Biochemist: The target is the saccharopine dehydrogenase NADP binding domain-containing protein from Myroides pelagicus: MKDNILIIGGYDKVGRIISKHLTAAFAHKVIIAGRNFQKADALASELDHKAIAYSLDISNCTDIALLDKTKLVIMCIDQKDTAFAKLCIQKQVLYLDITANDLFIEQMALLDQEAIDN

The starting nanobody, numbered sequentially like the target, is: QVQLQESGGGLVQPGGSLRLSCAASGSIGDVAFTGWYRQAPGKQREPVAISKDDDLILYAEPVKGRFTISRDNAQNKVYLQMNSLKPEDTAVYYCWLTLDDDEGPSWGQGTQVTVSS

Structural biologist: Every structure and change in binding we discuss is predicted, not measured.

Biochemist: Should I prioritize a nanobody with Leu58 to Lys, Tyr59 to Asn and Leu99 to Asp?

Structural biologist: No, predicted binding falls far below the starting design, our reference. There, Leu58 rests against target Tyr54 and Leu66, Tyr59's backbone hydrogen-bonds to that tyrosine, and Leu99 grazes target His28. The mutant has no reliable pose, so I can't apportion blame.

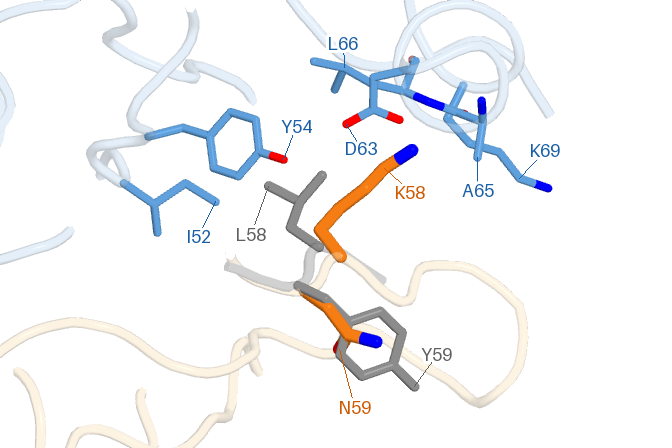
Leu58 to Lys and Tyr59 to Asn near target Tyr54 and Leu66, with old side chains gray, new ones orange and target residues blue. Each close-up shows one of several predicted models, with close polar atoms joined by dashes; some don't hold up in repeat predictions, and the text doesn't count them.

Biochemist: Do Asp55 to Glu and Leu56 to Gln hold the target more firmly?

Structural biologist: Far less firmly, the prediction says, with no convincing placement. Asp55 normally salt-bridges target Lys69, while Leu56 lies against target Leu66 and Lys69. Polar glutamine may suit that greasy contact poorly.

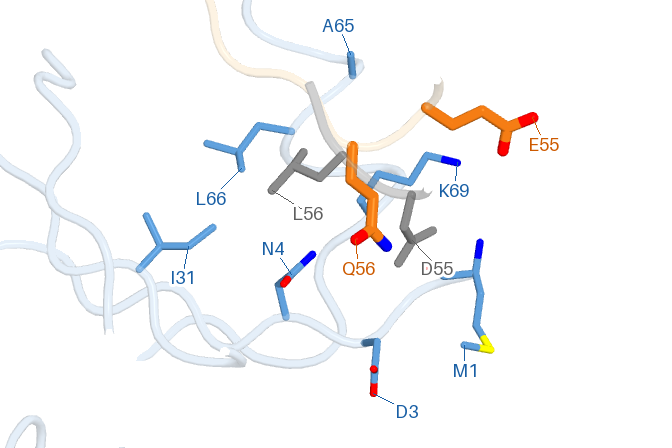
Leu56 to Gln and Asp55 to Glu near target Leu66 and Lys69.

Biochemist: How would binding shift with Leu56 to Pro, Leu58 to Arg and Asp102 to Phe?

Structural biologist: It is expected to weaken greatly, and the pose becomes uncertain. Both leucines touching target Leu66 disappear, and proline may distort CDR2. Asp102's backbone hydrogen bond to target Lys50 could also suffer.

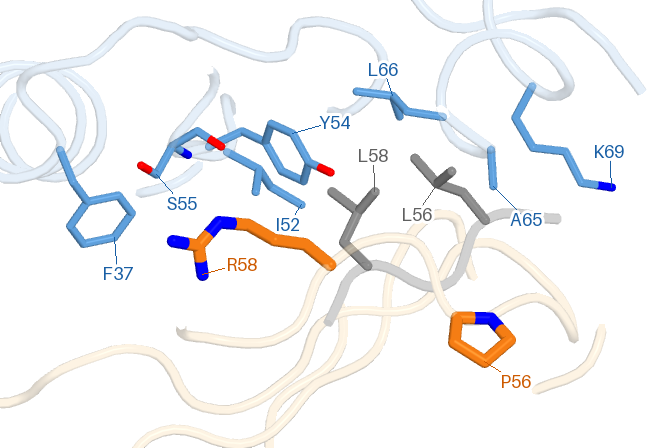
Leu58 to Arg and Leu56 to Pro near target Tyr54 and Leu66.

Biochemist: Does binding survive Phe33 to Tyr, Asp100 to Glu and Gly104 to Arg?

Structural biologist: Yes, predicted binding is about level, so the reference stays. Tyr33 keeps phenylalanine's contacts with target His28 and Ile52 and hydrogen-bonds to that histidine's backbone. Binder Asp55 loses hydrogen bonds, and the other replacements remain peripheral.

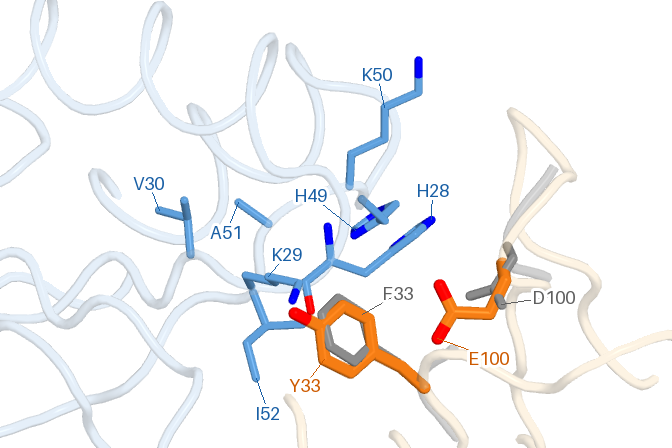
Phe33 to Tyr and Asp100 to Glu near target His28 and Ile52.

Biochemist: After Phe33 to Tyr and Asp55 to Arg, how well does it bind?

Structural biologist: Much less well in the prediction, without a dependable pose. Since Tyr33 is tolerated in the previous mutant, I suspect arginine, which puts a positive charge where aspartate pairs with target Lys69.

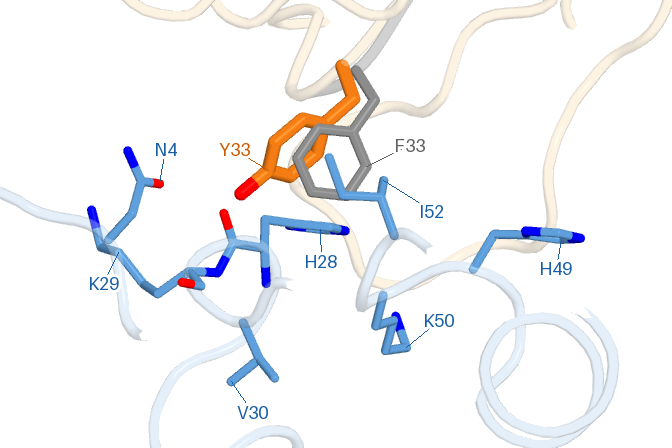
Phe33 to Tyr near target His28 and Ile52.

Biochemist: I might order Thr34 to Val with Leu58 to Asp. Better or worse?

Structural biologist: Far better by prediction, and it becomes the reference. The pose shifts: Asp58 leaves target Leu66, touches target Phe37 and Tyr54, and hydrogen-bonds to target Ser55's side chain and backbone, which leucine's side chain cannot do. Binder Tyr37 gains a hydrogen bond to target His49. Val34 makes no steady contact but could help indirectly.

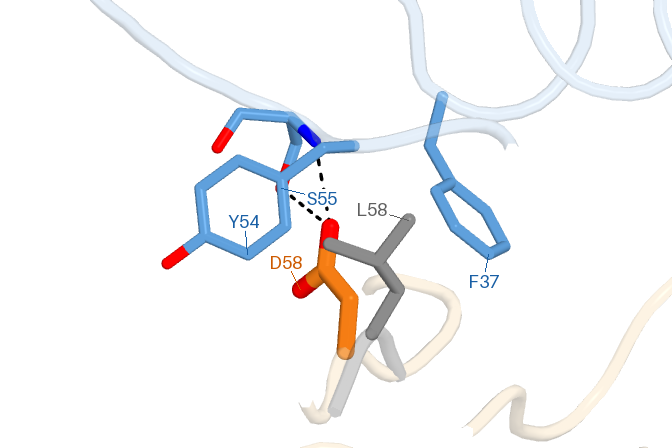
Leu58 to Asp beside target Phe37, Tyr54 and Ser55.

Biochemist: Do Trp96 to Asn and Asp102 to Phe deserve priority?

Structural biologist: No, computed binding drops sharply. Trp96's broad ring leans on target His49, which the smaller asparagine hardly reaches, and binder Tyr37 loses its bond there. Phe102 gives up the backbone bond to target Lys50.

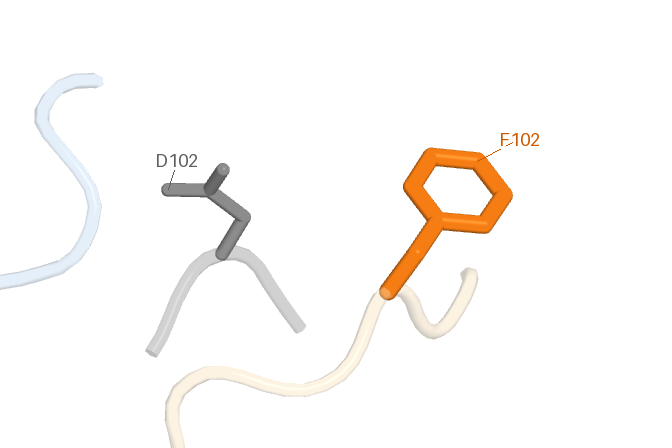
Asp102 to Phe, with no target residue close enough to draw.

Biochemist: Is the grip firmer with Phe33 to Leu and Leu56 to Ala?

Structural biologist: No, it is modelled as far looser, with no trustworthy pose. Phe33 covers target His28 and His49 through Ile52, while Leu56 meets target Ile31, Tyr54 and Leu66. Smaller side chains may underfill both patches.

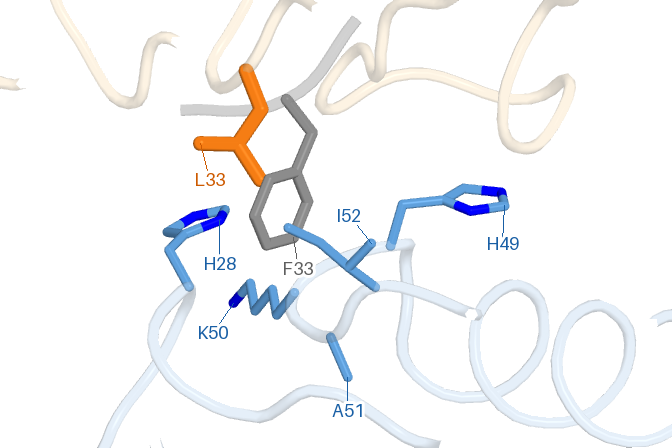
Phe33 to Leu near target His28, Ala51 and Ile52.

Biochemist: What would Phe33 to Ile, Asp100 to Phe and Pro105 to Gly do?

Structural biologist: They greatly weaken predicted binding, leaving the placement unresolved. Asp100 only skims target His28, so likelier causes are losing the flat ring at 33 and the rigid proline against target Asp48 and His49.

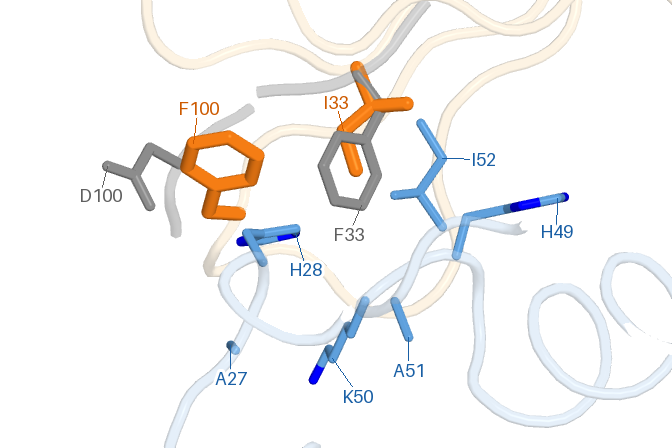
Phe33 to Ile and Asp100 to Phe near target His28 and His49.

Biochemist: Does binding withstand Asp55 to Glu, Asp58 to Pro and Asp100 to Ser?

Structural biologist: No, it is predicted to weaken severely. Pro58 makes a backbone bond to target Tyr54 but forfeits those to target Ser55. Glu55 touches target Lys69 without the salt bridge, Ser100 stays marginal, and binder Tyr37 loses its bond to target His49.

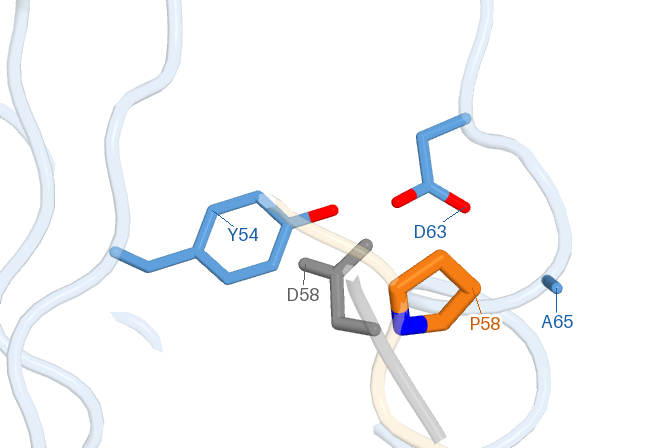
Asp58 to Pro near target Tyr54 and Ala65.

Biochemist: How well does it bind after Phe33 to Leu, Leu56 to Asn and Trp96 to Leu?

Structural biologist: Far less well, as computed, and no clear pose emerges. The rings against target His49 and the leucine against target Leu66 go together, probably stripping away too much packing.

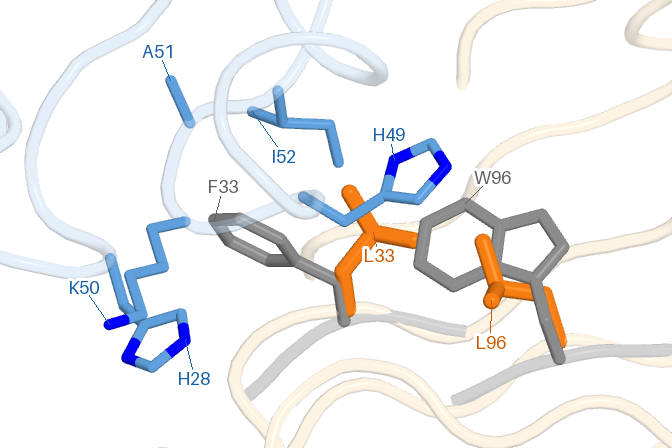
Phe33 to Leu and Trp96 to Leu near target His28 and His49.

Biochemist: Is the mutant with Asp55 to Lys, Ile57 to Val and Asp102 to Glu better or worse?

Structural biologist: Neither: predicted binding is similar, and the reference stands. Lys55 loses the salt bridge to target Lys69, but binder Asp53 takes it over, perhaps compensating. Val57 remains marginal, and Glu102 loses the backbone bond to target Lys50.

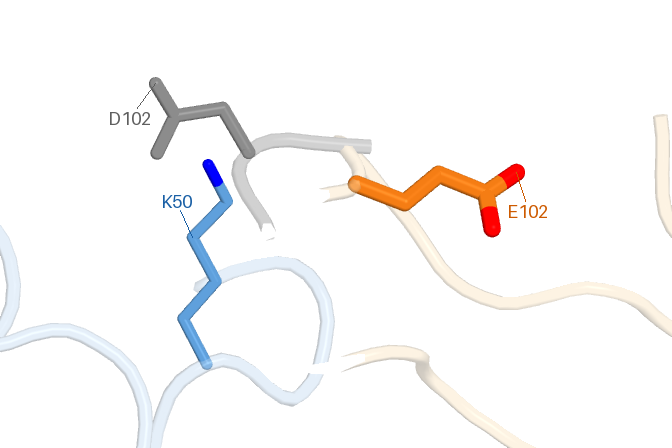
Asp102 to Glu beside target Lys50.

Biochemist: Should I prioritize Asp30 to Ser, Phe33 to His and Ile50 to Val?

Structural biologist: Yes, predicted binding rises, making this the reference. His33 keeps a flat ring against target His28 and Ile52 and adds a hydrogen bond to target His49's backbone, plausibly the gain, though it isn't isolated. Val50 still touches target Phe37 and Ile52, and position 30 still lacks steady contact.

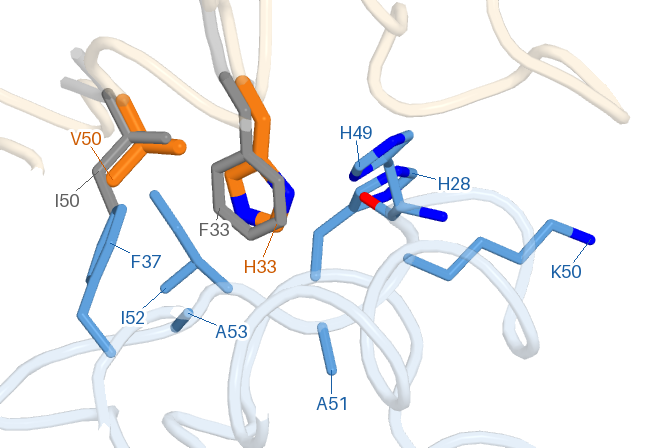
Phe33 to His and Ile50 to Val near target Phe37, His49 and Ile52.

Biochemist: Do Asp58 to Leu and Asp100 to Ile hold the target more firmly?

Structural biologist: No, far less firmly in the model. Leu58 returns to target Leu66, abandoning the bonds to target Ser55, and binder His33 loses its bond to target His49. Position 100 stays peripheral, which points to Asp58 as the important loss.

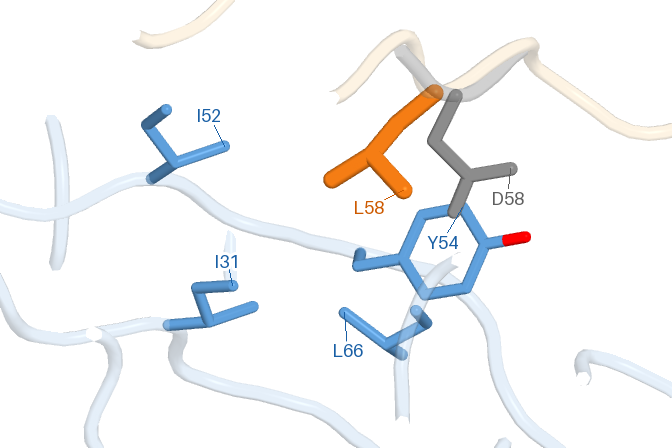
Asp58 to Leu near target Tyr54 and Leu66.

Biochemist: How would binding respond to Asp53 to Ser and Leu99 to Glu?

Structural biologist: It is expected to weaken greatly. Neither position makes much contact before or after, so direct contacts don't explain it. The effect may be indirect: binder Tyr37 loses its bond to target His49, and binder His33 leaves target Lys50.

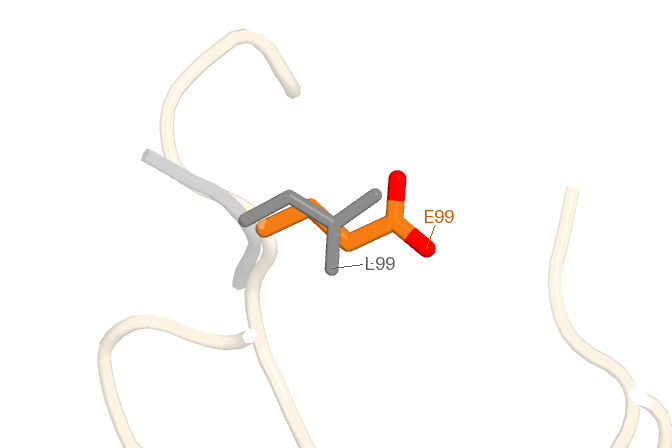
Leu99 to Glu, with no target residue near enough to show.

Biochemist: Does binding stay intact with His33 to Met and Ser51 to Asn?

Structural biologist: No, computed binding weakens. Methionine still lies against target His28, Ala51 and Ile52, but its side chain cannot donate histidine's hydrogen bond to the backbone of target His49. Position 51 only brushes target Ile52 either way.

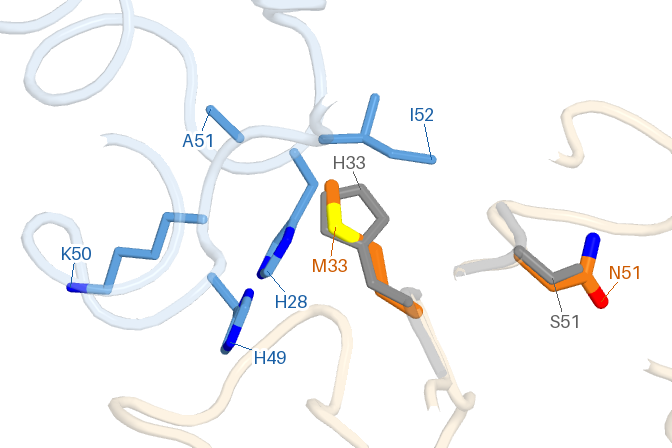
His33 to Met and Ser51 to Asn near target His49 and Ile52.

Biochemist: After Ile57 to Met, Leu99 to Val and Asp102 to Glu, how well does it bind?

Structural biologist: Better, by prediction, so it becomes the reference. Position 102 goes from grazing target Lys50 to a backbone hydrogen bond, and binder Lys52 gains a bond to target Asn4. Met57 and Val99 remain marginal, and Glu102 lacks its bond in an earlier mutant, so credit is uncertain.

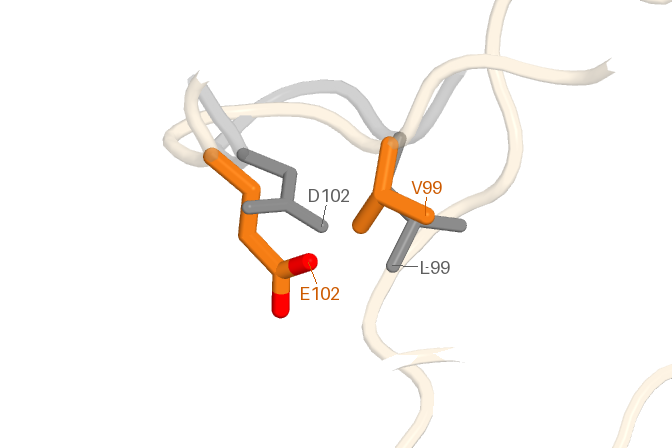
Asp102 to Glu and Leu99 to Val, with no target residue within drawing range.

Biochemist: Would Ala32 to Val, Leu56 to Ile and Glu102 to Tyr bind better or worse?

Structural biologist: Far worse, as modelled, with no credible pose. Ala32 sits against target His28, Leu56 against target Tyr54, Leu66 and Lys69, and Glu102 bonds to target Lys50. Added bulk or branching near the backbone may disturb those fits.

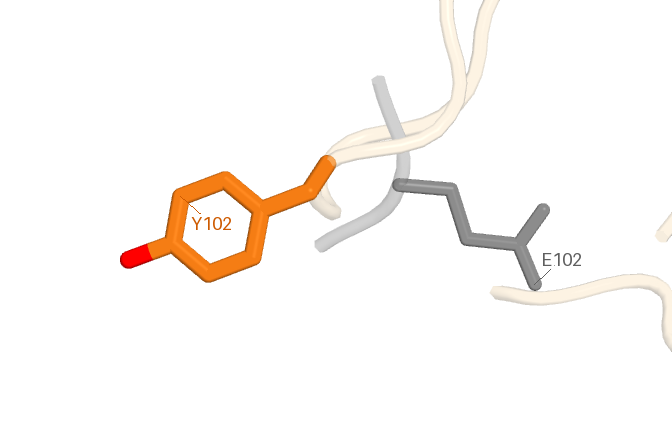
Glu102 to Tyr, with no target residue close enough to draw.

Biochemist: Which design is best overall?

Structural biologist: The one carrying Ser30, His33, Val34, Val50, Met57, Asp58, Val99 and Glu102, predicted to bind far better than the start: QVQLQESGGGLVQPGGSLRLSCAASGSIGSVAHVGWYRQAPGKQREPVAVSKDDDLMDYAEPVKGRFTISRDNAQNKVYLQMNSLKPEDTAVYYCWLTVDDEEGPSWGQGTQVTVSS

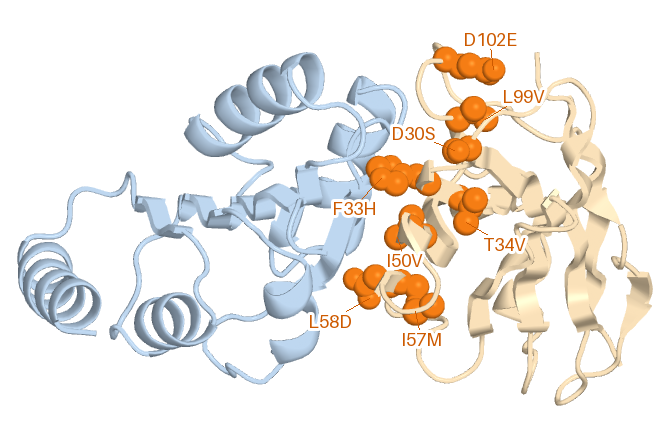
The final complex, target pale blue and binder pale orange, with changed side chains as orange spheres.

Biochemist: So what does this target want from a binder?

Structural biologist: The predictions favor aspartate at binder position 58, hydrogen-bonding to target Ser55, and a flat ring at 33, preferably histidine, beside target His28 and His49. They also favor keeping binder Leu56 against target Leu66, binder Tyr37, Trp96 and Pro105 around target His49, and an aspartate at 53 or 55 for target Lys69.

They disfavor aliphatic residues at 33, replacing Leu56, leucine, proline or positive charge at 58, acids at 99 and aromatics at 102. Each of these comes from mutants with several replacements, so the individual preferences remain inferences.